Interviewer: The target is a bacterial CENP-V/GFA domain-containing protein, with the sequence: MARAQAGGCLCGAVRYRVTGPLRDVIYCHCSQCRRASGHHVAATAAAPEDLDIKGQVQWYRSSEEAQRGFCPTCGSNLFWTPDHGGHISIMAGTLDGPTGLRVESNWHGEDRGDYYDLPPVGTTSVSRQ

The starting minibinder is: GLEGLTPPDVLSHFATESEMRLYRLLRRNADGTASPADRAEIERLIARISALWAEMWAYRRAA

A model of the two together, with the target as the first chain:
Amino acid sequence: MARAQAGGCLCGAVRYRVTGPLRDVIYCHCSQCRRASGHHVAATAAAPEDLDIKGQVQWYRSSEEAQRGFCPTCGSNLFWTPDHGGHISIMAGTLDGPTGLRVESNWHGEDRGDYYDLPPVGTTSVSRQ
Amino acid sequence: GLEGLTPPDVLSHFATESEMRLYRLLRRNADGTASPADRAEIERLIARISALWAEMWAYRRAA
């Protein structure tokens, strides 16, 4: 069942709504995710046609294959979008609560910062490290 | 195993794996080290990734 979800940046200048389903949350520990967030990210995803954004998102081309969207006023990390994918990733912490989402998996766990152990993930596990 | 996962979780798993492989190949292409086989595989992966996401979203909309 689809749930309409809303979210936005810290300052309120960027708001969004998701009118279709969300993917379960993943943690990503890659070096770009760590630098963009100051730790690791927790991201859900939506089909691009289901995401309605209000306000100005600034896009940074973080790699050959993807861009990261953030609020230029407050700096909140909001989105990651691959050039060749059928989804847009949404930083789960920017959703209004409650989300009903669970963290399913860790990706790039080998790249985590040395100051933490991999966080636990839901009751269903898939090795994606 | 994948047996304990719901079908959309399985689809998103394979989509994400395919994206990781695609990104490695795109890096080779950008630095000039991609073979003709690598470039053909890029095209196949783009199509596969798109199809996997589309199927995953269809599954979640039906659930």

Designer: All structures and binding changes here are computed predictions, not laboratory measurements.

Interviewer: The first variant is T16I+I49V. Binder T16 rests against target W107, while binder I49 only grazes target H84 and G85. What happens?

Designer: The pair brings a predicted gain and becomes the running best. I16 keeps the W107 contact and also reaches target I26, while V49 stays as peripheral as I49. A larger nonpolar side chain probably suits that hydrophobic patch, though this variant cannot separate the two mutations.

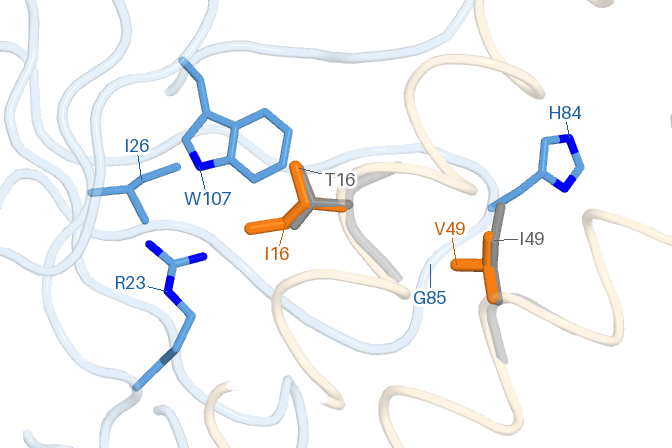
T16I+I49V near target I26, W107, H84 and G85, with old side chains gray, new ones orange and target residues blue. Throughout, dashed lines are the polar contacts of just the one model drawn; the text counts only contacts that most of the models share.

Interviewer: What about S12K+E19H? Binder S12 lies against target R23, and binder E19 hydrogen-bonds to target H87.

Designer: Predicted affinity falls sharply, and the binder can no longer be placed reliably. Lysine beside an arginine may be repelled, and histidine may not replace the glutamate's hydrogen bond, but either mutation could be responsible.

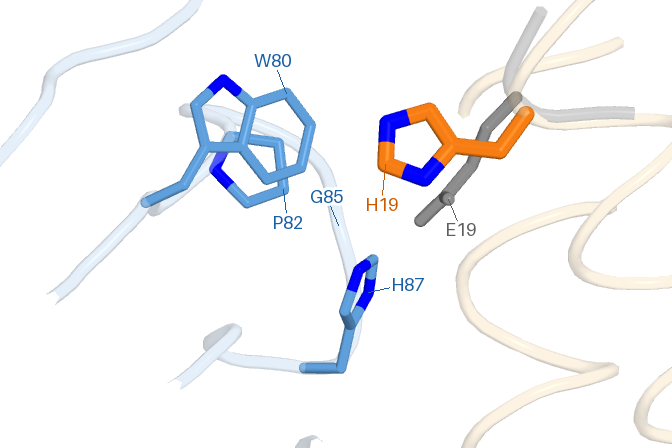
E19H with target W80, P82, G85 and H87.

Interviewer: Binder D9 touches target E104 and sits near target D24, all of them acidic. How does D9Q fare?

Designer: It is predicted to boost binding and is carried forward. Q9 still touches E104 and now hydrogen-bonds to D24, which also gains a salt bridge with binder R60. The neutral amide likely relieves charge repulsion while remaining a good polar partner.

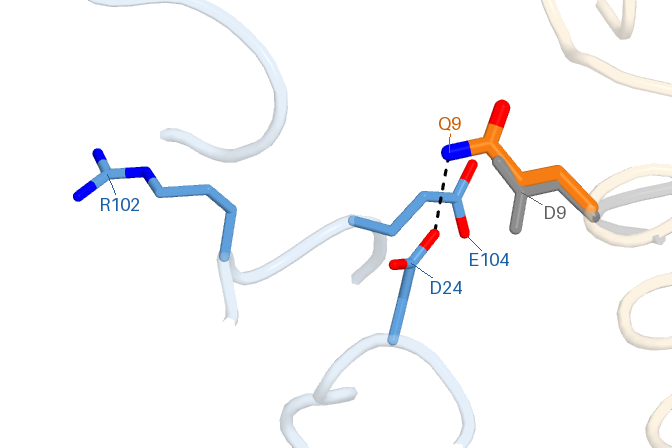
D9Q with target D24, R102 and E104.

Interviewer: Next is E17F+W53N. Binder E17 leans on target W107. Binder W53 nestles against target R23, G86 and H87, with a hydrogen bond to that histidine.

Designer: This scores below the running best. F17 still meets W107, and N53 hydrogen-bonds to H87 and the backbone of target G85, but the tryptophan's packing is gone. Binder E19 and V49 settle against target W80 and G85, respectively. These contacts may not make up for the large ring, although F17 could share the blame.

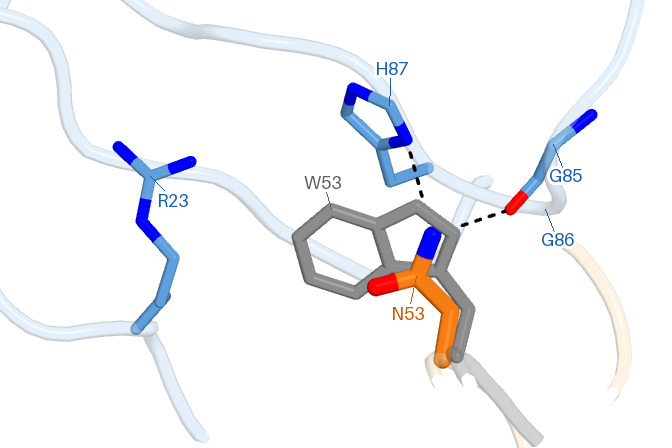
W53N with target R23, G85, G86 and H87.

Interviewer: And A63Q, at the binder's tail, where the alanine has no lasting contact with the target?

Designer: Predicted binding is essentially unchanged, so A63 stays. Glutamine finds no stable partner either, which probably explains the indifference. The contact between binder E17 and target W107 drops away at no evident cost.

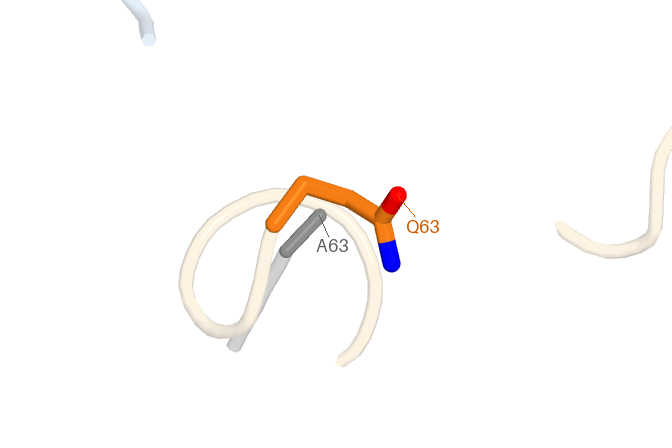
A63Q, with no target residue near enough to be drawn.

Interviewer: Q9F replaces the binder glutamine that hydrogen-bonds to target D24 and touches target E104. What follows?

Designer: A predicted loss. Phenylalanine still lies against E104 but cannot make the hydrogen bond. That suggests this acidic patch favors a polar partner, beyond the mere absence of negative charge.

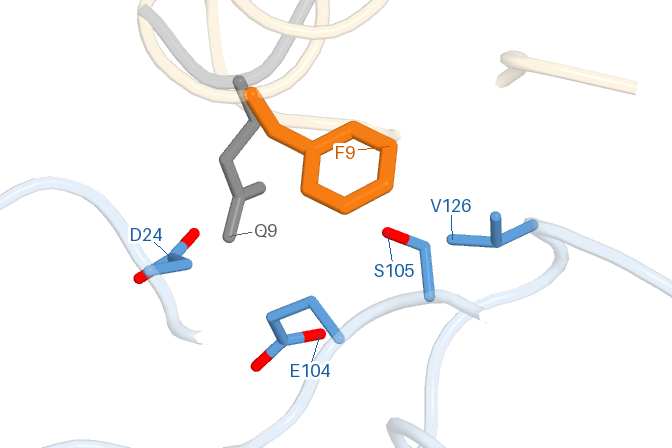
Q9F with target D24, E104, S105 and V126.

Interviewer: Q9Y+W57Q changes that same glutamine along with binder W57, which sits against target P21, L22, A45, A46 and A47 and hydrogen-bonds to the backbone of target G86.

Designer: The variant scores far below the running best, with no trustworthy bound arrangement to inspect. Glutamine seems too small and polar to cover the tryptophan's nonpolar site, but tyrosine at position 9 may hurt too, as phenylalanine does.

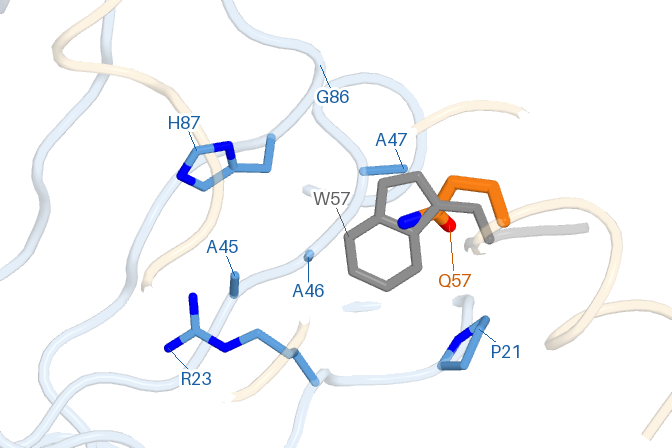
W57Q, laid onto the earlier design's pose, with target P21, A45, A46, A47 and G86.

Interviewer: What does I16V+W53L do? Binder I16 contacts target I26 and W107, and binder W53 contacts target R23, G86 and H87.

Designer: It is predicted to diminish binding greatly, and the binder's placement becomes too uncertain to describe contacts. Both side chains shrink, and leucine cannot hydrogen-bond to H87, so the pair plausibly weakens the grip of both binder helices at once.

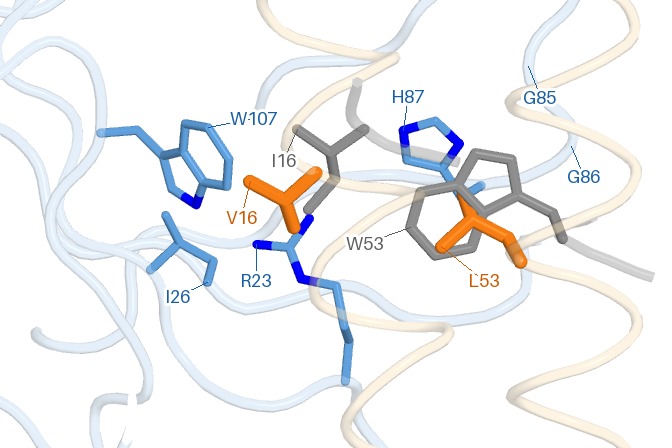
I16V+W53L with target R23, I26, G86, H87 and W107.

Interviewer: Binder R61 rests on target P21 and forms salt bridges with target E49 and D50. What comes of R61E?

Designer: Predicted affinity falls. E61 keeps the P21 contact but puts a negative charge near D50. Trading attraction for repulsion is the likely cause.

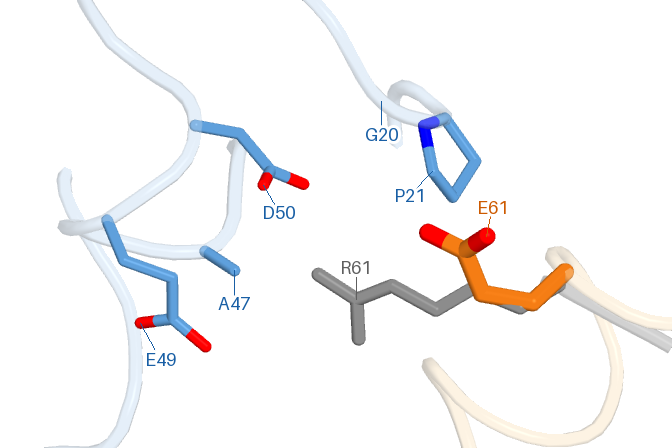
R61E with target P21, A47, E49 and D50.

Interviewer: E17N+R61V replaces that same salt-bridging arginine, plus the binder glutamate beside target W107. How does it compare?

Designer: It brings a large predicted loss against the running best. N17 stays on W107 and adds a hydrogen bond to target Q129, while V61 retains only target P21. Losing the salt bridges probably contributes, but the contacts don't explain why this pair fares worse than the charge reversal.

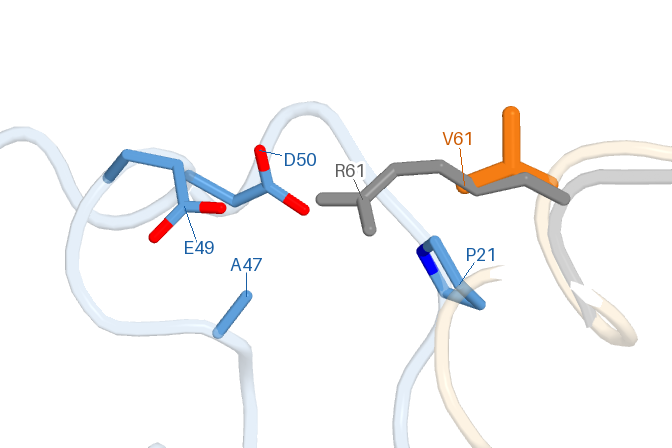
R61V with target P21, A47, E49 and D50.

Interviewer: Binder L22 just brushes target H84. What about L22S?

Designer: It scores below the running best. Serine makes no persistent target contact, but so faint a lost touch hardly explains the result. Leucine may help stabilize the binder's own helix, which serine generally does less well.

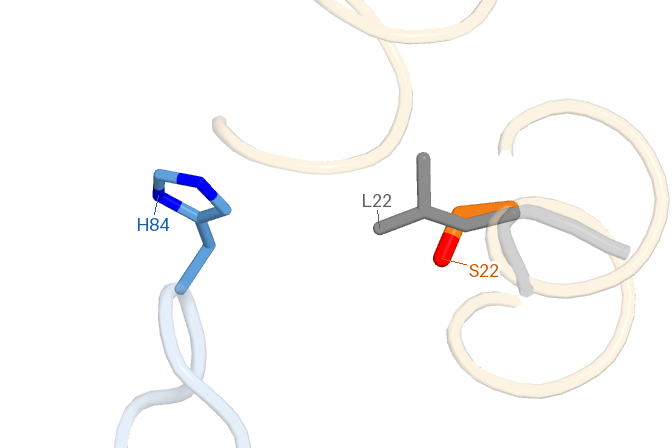
L22S with target H84.

Interviewer: M20N alters the binder methionine lying against target H108. What is the prediction?

Designer: Predicted affinity rises, and this becomes the running best. N20 keeps the contact with H108 and adds a hydrogen bond to it. A histidine offers polar atoms as well as a surface to rest on, and the short amide appears to use both.

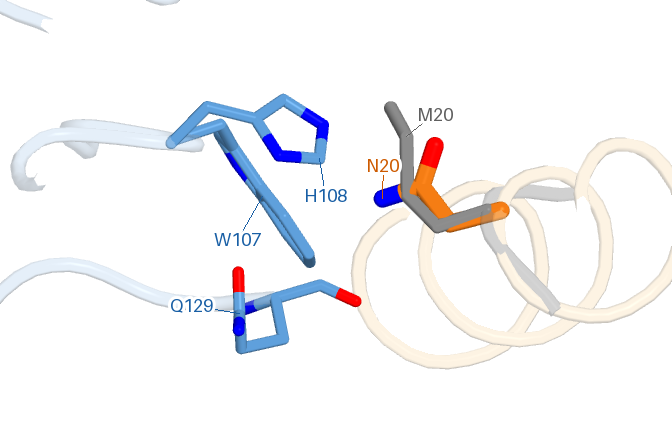
M20N with target W107, H108 and Q129.

Interviewer: Now R27Y+V49L. Binder R27 forms a salt bridge with target E65, and binder V49 skims target H84 and G85.

Designer: The predicted loss is large. Y27 has no consistent target partner, and L49 only grazes H84. The missing salt bridge is a plausible cause, though leucine might also fit poorly at position 49.

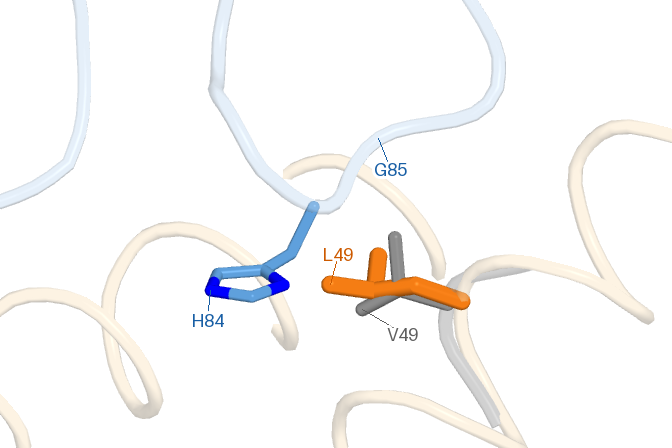
V49L with target H84 and G85.

Interviewer: What about I16V alone, where the binder's isoleucine spans target I26 and W107?

Designer: It is predicted to diminish binding. Valine keeps W107 but misses I26, just as the starting threonine does, so reaching I26 seems to be what matters. The loss is milder than with I16V+W53L, suggesting that W53L adds damage of its own, although the two variants also differ at position 20.

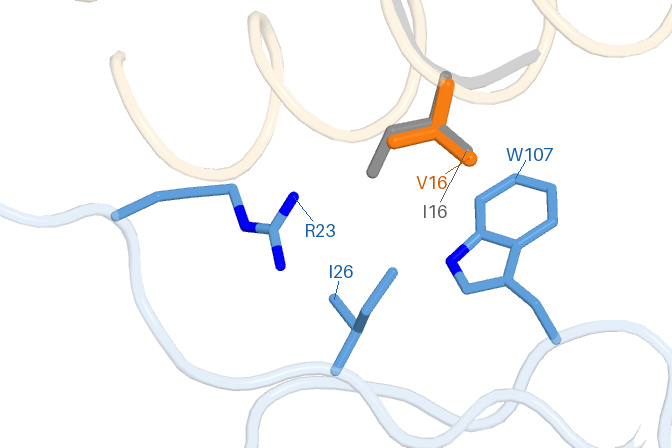
I16V with target R23, I26 and W107.

Interviewer: S12T adds a methyl group to the binder serine beside target R23. How does that go?

Designer: It scores about level with the running best, so S12 stays. Threonine makes the same contact with R23, and its extra bulk appears to be tolerated without adding anything.

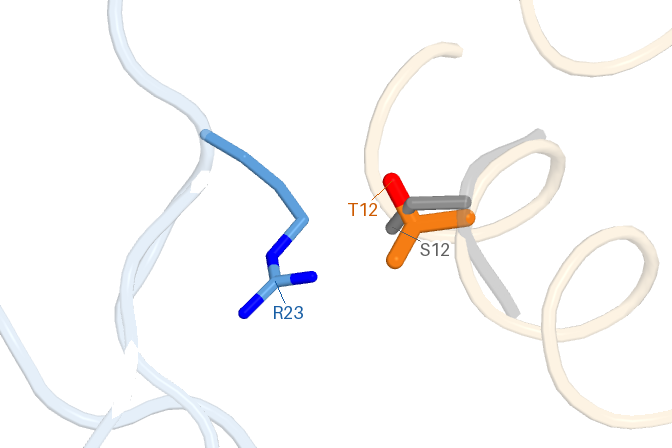
S12T with target R23.

Interviewer: And A30M, where the binder's alanine sits against target E64?

Designer: Predicted affinity falls. Methionine still touches E64, so the contacts give no clear reason. A long nonpolar side chain may simply be a poor neighbor for a charged loop residue.

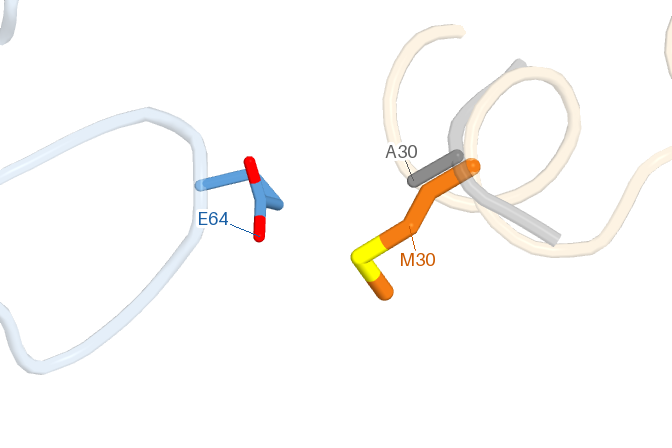
A30M with target E64.

Interviewer: Which design comes out best overall?

Designer: The one carrying D9Q+T16I+M20N+I49V. It scores far above the start, and its interface is predicted with confidence. Its sequence is: GLEGLTPPQVLSHFAIESENRLYRLLRRNADGTASPADRAEIERLIARVSALWAEMWAYRRAA

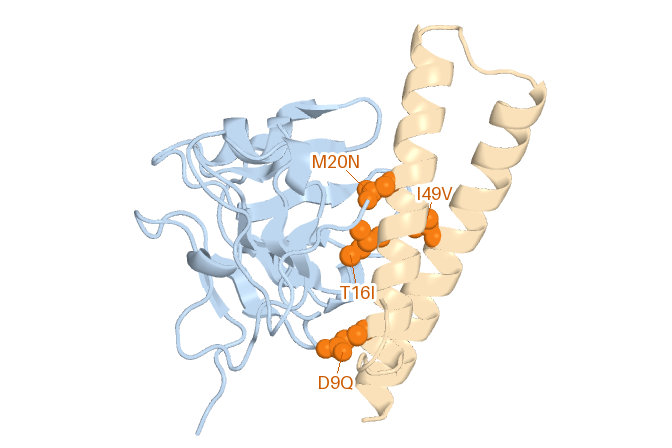
The whole final complex, with the target pale blue, the binder pale orange and the side chains that differ from the start as orange spheres.

Interviewer: So what does this target want from a binder?

Designer: On the binder's first helix, the predictions favor a neutral hydrogen-bonding side chain at position 9, facing target D24 and E104; a nonpolar one at 16, long enough to span target I26 and W107; and a short amide at 20 for target H108. Single mutations support each of these. They also favor leucine over serine at 22 and alanine over methionine at 30, while 12 accepts serine or threonine.

On the second helix, they favor a positive charge at 61 for target E49 and D50. Binder W53 and W57 appear to be the anchors, the first against target R23 and H87, the second against the nonpolar surface around target P21 and A46. Their support comes from paired mutations, so it is less certain, as is the case for keeping binder E19 by target H87 and binder R27 by target E65.

The predictions disfavor acidic side chains facing the target's acidic patches, an aromatic ring at binder position 9 and a shorter side chain at 16. Variants that give up either tryptophan, or the salt bridges at 27 or 61, are all predicted to bind more weakly.